# Designing a minibinder against a META domain-containing protein

The target is a META domain-containing protein from Tellurirhabdus.

Target sequence: MIRAFLMTLVAAVLMSLSNCERNEESVVPADPTKLSGEWKLVEPASAYEVTLKLEVDPAAQTIAGVTPFKVSGRSSVNQYFALASFGSSAQEGTNPGNGVSVGVIGATKMAGPPEAMQFETEYFNNLKAVSRYELTSRNRLRLLYNGSKSGVLIYEKTK

Starting binder sequence: DDDDDDDDRRERERRRRREREFRRFMKLMEEVIEKLMEERKKKGEDPPAIPFYIENDDPDNKNDGDPGFSPERVKWFFEELLQKLLKKLKQ

The predicted pose of the binder on its target:
Amino acid sequence: MIRAFLMTLVAAVLMSLSNCERNEESVVPADPTKLSGEWKLVEPASAYEVTLKLEVDPAAQTIAGVTPFKVSGRSSVNQYFALASFGSSAQEGTNPGNGVSVGVIGATKMAGPPEAMQFETEYFNNLKAVSRYELTSRNRLRLLYNGSKSGVLIYEKTK
Amino acid sequence: DDDDDDDDRRERERRRRREREFRRFMKLMEEVIEKLMEERKKKGEDPPAIPFYIENDDPDNKNDGDPGFSPERVKWFFEELLQKLLKKLKQ
Repeated sequence: MIRAFLMTLVAAVLMSLSNCERNEESVVPADPTKLSGEWKLVEPASAYEVTLKLEVDPAAQTIAGVTPFKVSGRSSVNQYFALASFGSSAQEGTNPGNGVSVGVIGATKMAGPPEAMQFETEYFNNLKAVSRYELTSRNRLRLLYNGSKSGVLIYEKTK
Repeated sequence: DDDDDDDDRRERERRRRREREFRRFMKLMEEVIEKLMEERKKKGEDPPAIPFYIENDDPDNKNDGDPGFSPERVKWFFEELLQKLLKKLKQ
């Protein structure tokens, strides 16, 4: 009988699961040059393909320590766009260079199912309240918001 | 020592900065909407009249009397932009 072999295999699997929990991603130093590209929302989890595209906006490049971006993407229903600034001015002195300011958000106004429209409203409310970002060692973008509720939007890069 | 002139100068500079920001925003809106309409054309769909909405509750952008990103101004420019883009796509 091969009972000893099966027990050894199960123990190896259990040890592998435990080790996976110890290698969580870490926050890396803020670096706006790594923000450009296309990102997909992974938290909060949803049935929707929520995207965020960041492009450096050369028309507004005049403030040291701050990188202007054009923001565009899709929520649950509508296309959206905004101007945003990433980084912090050195004259602030206390900021670690990971500040975010999201400006006016524009969006198409197509109708969708009530639950999708509710998701979109919450997404835009959270996005416009973003004040800080973090990049992780696993190339995730975290946008931290402080509106009526505090939280985080987490994206993975797609391109 | 012209403190009133300095306040007027600072207000004019803020107004010019907000106008540049508005124009950058309108240019971004044009780019996004144009791409959306081109994608629909590739799918064989007619270009829709896409209604536009602005939602901004930025506390750093509280402007007493500044017309910068007023919803009426943005809607007016969006309607003109949409007519231009629809005409372009039909040609």

All structures and binding effects described here are computed, not measured.

## Trial 1

What happens when the binder changes leucine 36 to phenylalanine, phenylalanine 52 to leucine and isoleucine 54 to valine?

The modelled interface improves, and this design becomes the reference for further changes. On the binder's first helix, Phe36 keeps target Gln79 and also reaches Met110. On its strand, Leu52 retains target Phe81 but loses Ala107, while nearby Val54 only grazes the target. No single change can be credited.

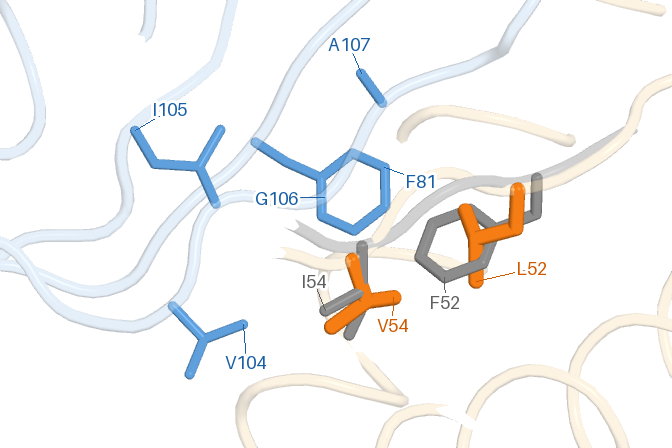
Phenylalanine 52 to leucine and isoleucine 54 to valine, with old side chains gray, new ones orange and target residues, including Phe81 and Val104, blue. Dashes in these pictures mark polar contacts in a single prediction; the text follows the consensus of the predictions, so the two can differ.

## Trial 2

What follows from changing phenylalanine 25 to leucine and glutamate 55 to methionine?

The pair is predicted to diminish binding sharply. Helix residue Leu25 keeps target Phe81 and Val104 and adds Ala82 and Leu83. Loop residue Met55 trades a salt bridge with target Lys128 for nonpolar contact with Ile105 and Phe124. Losing the ring or the charge may outweigh these additions.

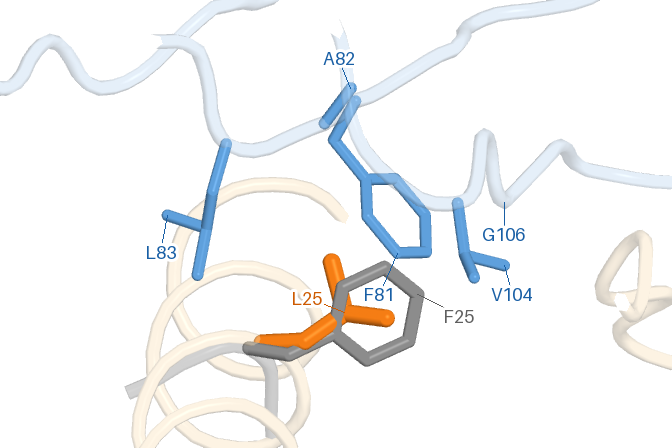
Phenylalanine 25 to leucine, beside target Phe81, Leu83 and Val104.

## Trial 3

How does the binder fare with arginine 17 to glutamate, arginine 20 to histidine, phenylalanine 36 to valine and proline 51 to glutamate?

Its modelled interface improves, and all four changes enter the reference. Along the helix, Glu17 brushes target Gln61, His20 hydrogen-bonds to the backbone of target Ala59, and Val36 meets target Gln79 and Thr108.

The strand's pairing also slides by two residues. The backbone of binder position 51 now bonds to target Ala107 instead of Lys109, and that of binder Tyr53 to target Ile105 instead of Ala107.

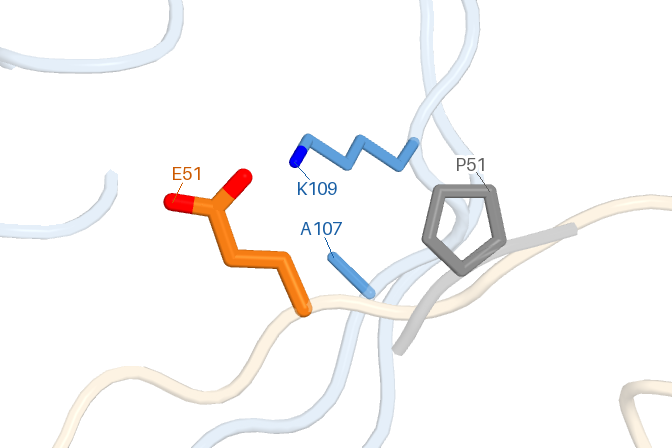
Proline 51 to glutamate near target Ala107 and Lys109, with the old binder overlaid on the new pose.

## Trial 4

What comes of arginine 24 to lysine, isoleucine 50 to leucine, leucine 52 to phenylalanine and phenylalanine 69 to tyrosine?

The modelled interface deteriorates severely, and the binder cannot be placed reliably. In the reference, its Arg24 forms a salt bridge with target Asp57, its Ile50 meets target Ala107, and its Leu52 and Phe69 rest against target Val104. Even conservative changes may together disturb such a fit.

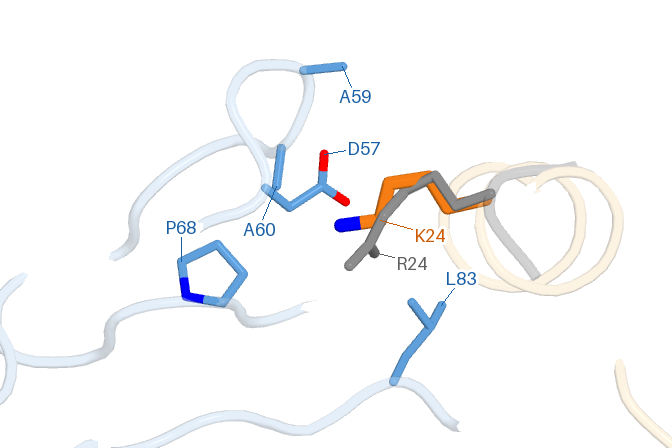
Arginine 24 to lysine, with target Asp57, Ala59, Ala60 and Leu83.

## Trial 5

How does the design respond to isoleucine 50 to histidine and tyrosine 53 to alanine?

These strand changes are predicted to diminish binding. Binder His50 loses the contact with target Ala107. Binder Ala53 gives up target Ile105 and Phe124, its backbone bonding to Ala107 instead. Removing nonpolar surface plausibly explains the decline.

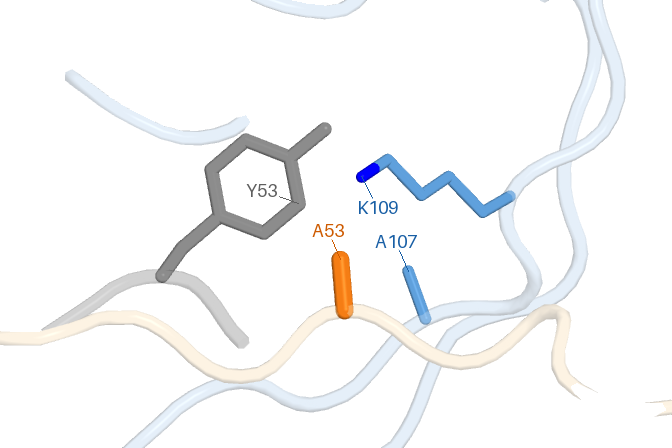
Tyrosine 53 to alanine near target Ala107 and Lys109, with the old binder overlaid on the new pose.

## Trial 6

What is the effect of histidine 20 to phenylalanine, phenylalanine 25 to leucine, alanine 49 to serine and phenylalanine 69 to tryptophan?

The modelled interface deteriorates. Binder Phe20 cannot supply histidine's hydrogen bond to target Ala59, and binder Leu25 again replaces an aromatic ring beside target Phe81. Either could matter, while the binder's Ser49 and Trp69 preserve the earlier loop contacts.

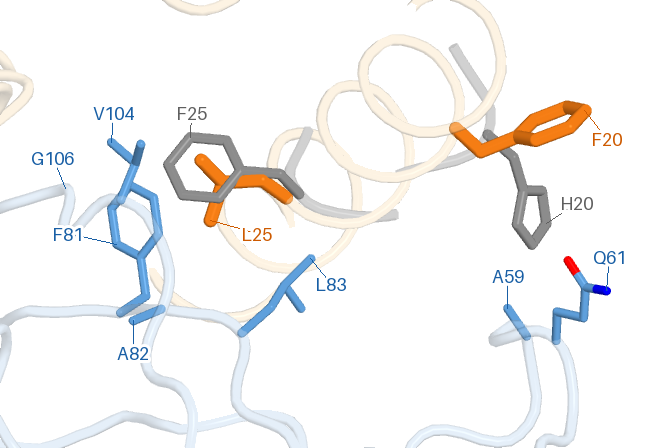
Phenylalanine 25 to leucine and histidine 20 to phenylalanine, with target Ala59, Phe81 and Val104.

## Trial 7

Where do alanine 49 to asparagine, glutamate 51 to proline, glutamate 80 to lysine and leucine 81 to isoleucine lead?

Predicted binding is essentially unchanged, so the reference stays. The original strand pairing returns, with binder Pro51 taking over the backbone bond to target Lys109 from position 49. Binder positions 80 and 81, on the second helix, make no lasting target contact. Both pairings appear workable.

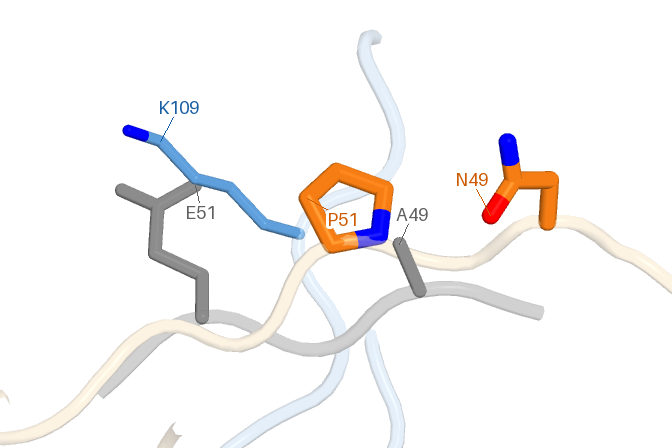
Glutamate 51 to proline and alanine 49 to asparagine near target Lys109, with the old binder overlaid on the new pose.

## Trial 8

What do leucine 28 to phenylalanine, valine 32 to leucine and phenylalanine 69 to methionine do?

They are predicted to diminish binding greatly, leaving no dependable placement. In the reference, binder Leu28 and Val32 both lie against target Phe81. Larger side chains may crowd it, though losing the binder's ring beside target Val104 could also contribute.

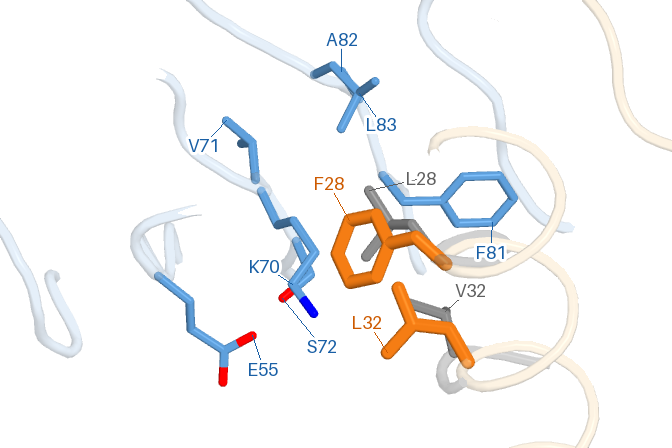
Leucine 28 to phenylalanine and valine 32 to leucine, with target Lys70, Phe81 and Ala82.

## Trial 9

What results from phenylalanine 25 to tyrosine, methionine 29 to isoleucine, valine 36 to tyrosine and leucine 52 to threonine?

The modelled interface deteriorates markedly. Binder Tyr25 gains a hydrogen bond to the backbone of target Gly106, binder Ile29 keeps target Phe81, and binder Tyr36 adds target Met110. Binder Thr52, however, loses target Val104. Hydroxyl groups at 25 and 52 may suit this hydrophobic patch poorly.

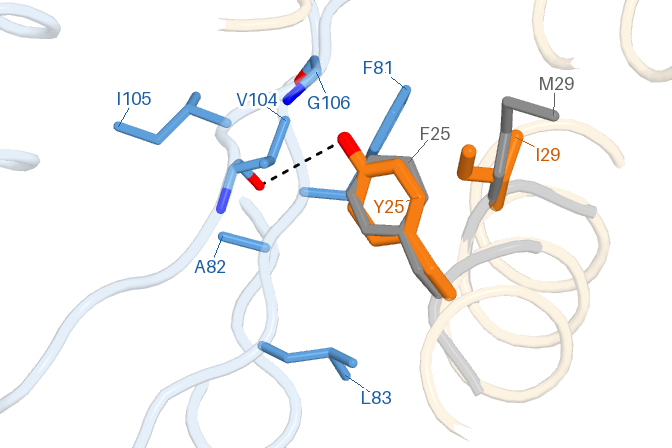
Phenylalanine 25 to tyrosine and methionine 29 to isoleucine, with target Phe81, Val104 and Gly106.

## Trial 10

How do arginine 24 to tyrosine, leucine 28 to arginine, glutamate 31 to valine and proline 48 to threonine play out?

Predicted binding diminishes, and the binder shifts. Its Arg28 takes over the salt bridge to target Asp57 from position 24 but leaves target Phe81, as does binder Phe25. Binder Val31 cannot form the salt bridge with target Lys70, and binder Thr48 loses target Thr108. The relocated bridge apparently does not compensate.

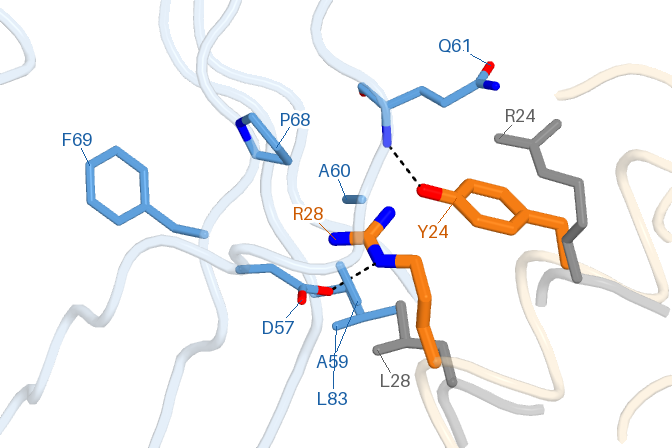
Leucine 28 to arginine and arginine 24 to tyrosine near target Asp57, Ala60 and Leu83, with the old binder overlaid on the new pose.

## Trial 11

What happens with glutamate 55 to asparagine and phenylalanine 78 to tyrosine?

The pair is predicted to boost binding and joins the reference. Binder position 55 only skims target Lys128 before and after, and position 78, on the second helix, has no consistent target partner. The contacts do not explain the gain.

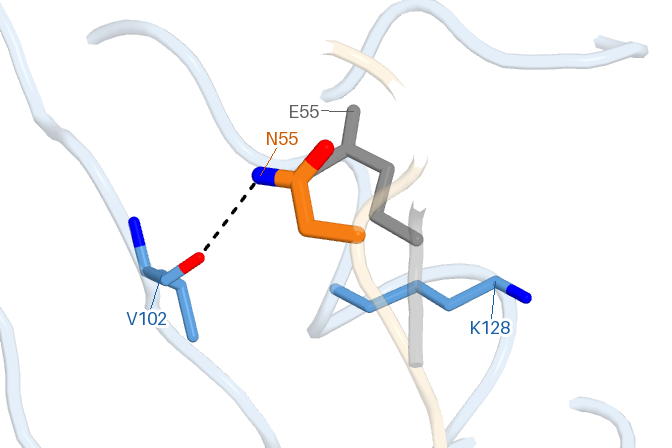
Glutamate 55 to asparagine, with target Val102 and Lys128.

## Trial 12

What follows from tyrosine 53 to aspartate and phenylalanine 69 to leucine?

The modelled interface deteriorates. Binder Asp53 keeps its backbone bond but exchanges target Phe124 for a salt bridge with Lys128, while binder Leu69 still meets target Val104. Elsewhere, binder Arg40 loses target Met110, and binder Glu51 loses its salt bridge to target Lys109. The new charge pair may be a poor substitute for aromatic contact.

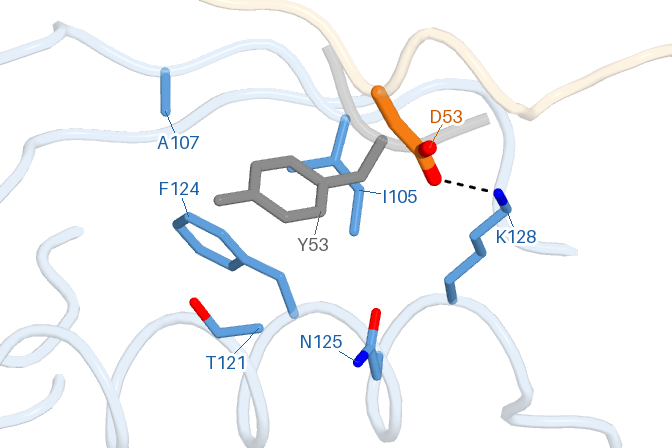
Tyrosine 53 to aspartate, with target Ile105, Phe124 and Lys128.

## Trial 13

How does the binder fare with valine 36 to phenylalanine, tyrosine 53 to aspartate and glutamine 91 to glycine?

Together they are predicted to diminish binding. Binder Asp53 loses both target Phe124 and the backbone bond to Ile105. Binder Phe36 reaches target Met110 instead of Thr108, and the same contacts of binder Arg40 and Glu51 disappear again. The binder's last residue, 91, has no stable partner either way.

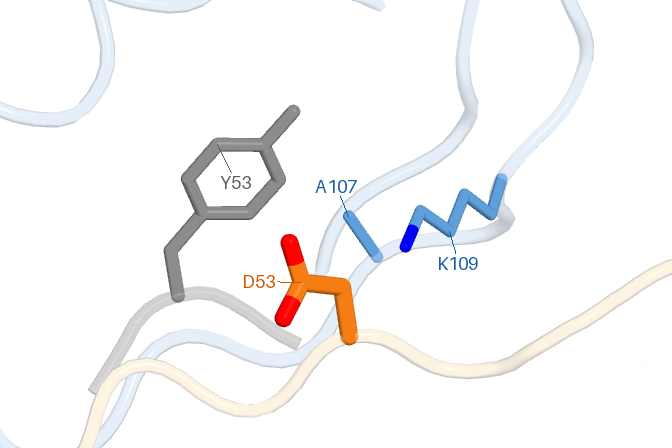
Tyrosine 53 to aspartate near target Ala107 and Lys109, with the old binder overlaid on the new pose.

## Trial 14

What comes of phenylalanine 25 to valine, methionine 29 to histidine, glutamate 31 to methionine and isoleucine 33 to valine?

The modelled interface deteriorates drastically, and the binder's position becomes uncertain. In the reference, its Phe25, Met29 and, marginally, Ile33 contact target Phe81, while its Glu31 pairs with target Lys70. Thinning that hydrophobic face while removing the charge probably undermines the helix's hold.

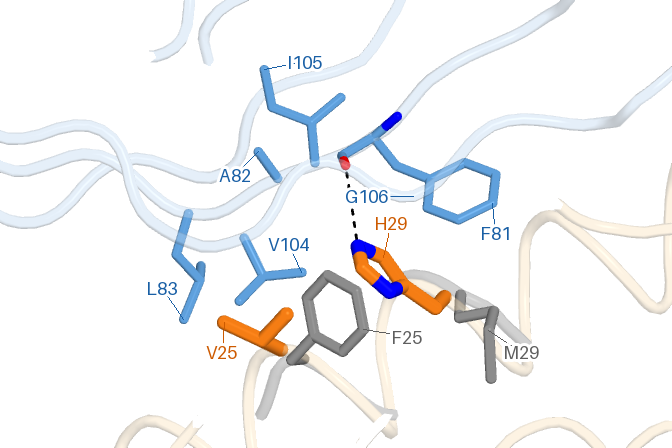
Phenylalanine 25 to valine and methionine 29 to histidine, with target Phe81, Leu83 and Val104.

## Trial 15

What is the effect of valine 36 to phenylalanine and phenylalanine 69 to leucine?

Computed binding diminishes. Binder Phe36 gains target Met110 as binder Arg40 loses it, and binder Leu69 stays against target Val104. Since Phe36 was part of the improvement in trial 1, its effect may depend on its neighbours, or the cost may lie with Leu69.

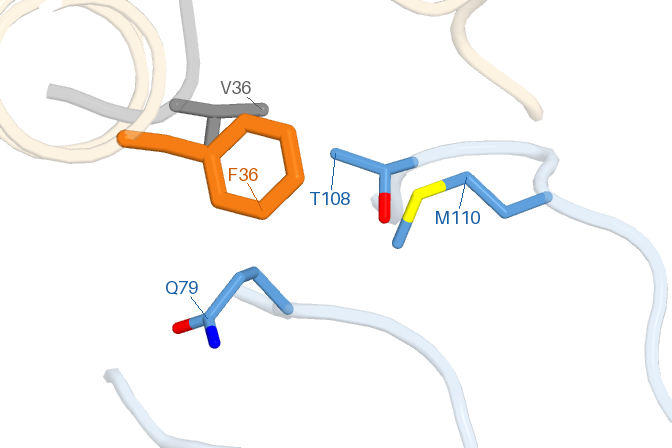
Valine 36 to phenylalanine, with target Gln79, Thr108 and Met110.

## What the predictions favor

The best design is the reference from trial 11, which also carries changes from trials 1 and 3 and is predicted to bind far better than the start.

Final binder sequence: DDDDDDDDRRERERRREREHEFRRFMKLMEEVIEKVMEERKKKGEDPPAIELYVNNDDPDNKNDGDPGFSPERVKWFYEELLQKLLKKLKQ

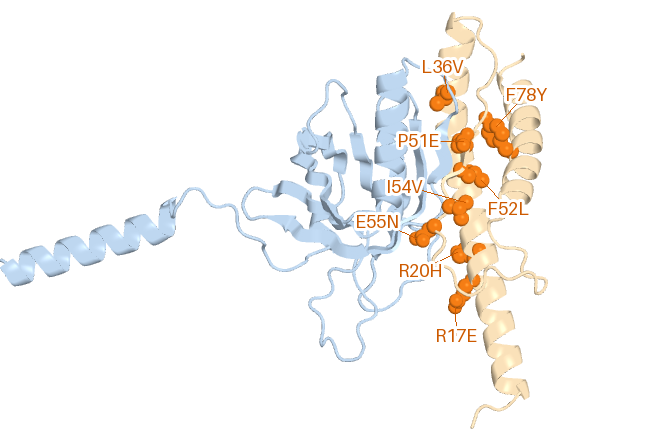
The final complex, with the target pale blue, the binder pale orange and side chains that differ from the start as orange spheres.

Because changes always came in groups, individual preferences are inferences. The predictions favor a hydrophobic helix face, with binder Phe25, Leu28, Met29 and Val32 around target Phe81 and a compact Val36 further along. Polar anchors flank it: binder Arg24 and Glu31 pair with target Asp57 and Lys70, and binder His20 hydrogen-bonds to target Ala59.

They also favor backbone pairing with target Ile105, Ala107 and Lys109, a nonpolar binder Ile50, an aromatic binder Tyr53 against target Phe124, and hydrophobic binder Leu52 and Phe69 over target Val104. In the binder, they argue against replacing Phe25, enlarging positions 28 and 32, removing the ring at 53, giving up the helix's salt bridges or bringing polar groups into the hydrophobic patch.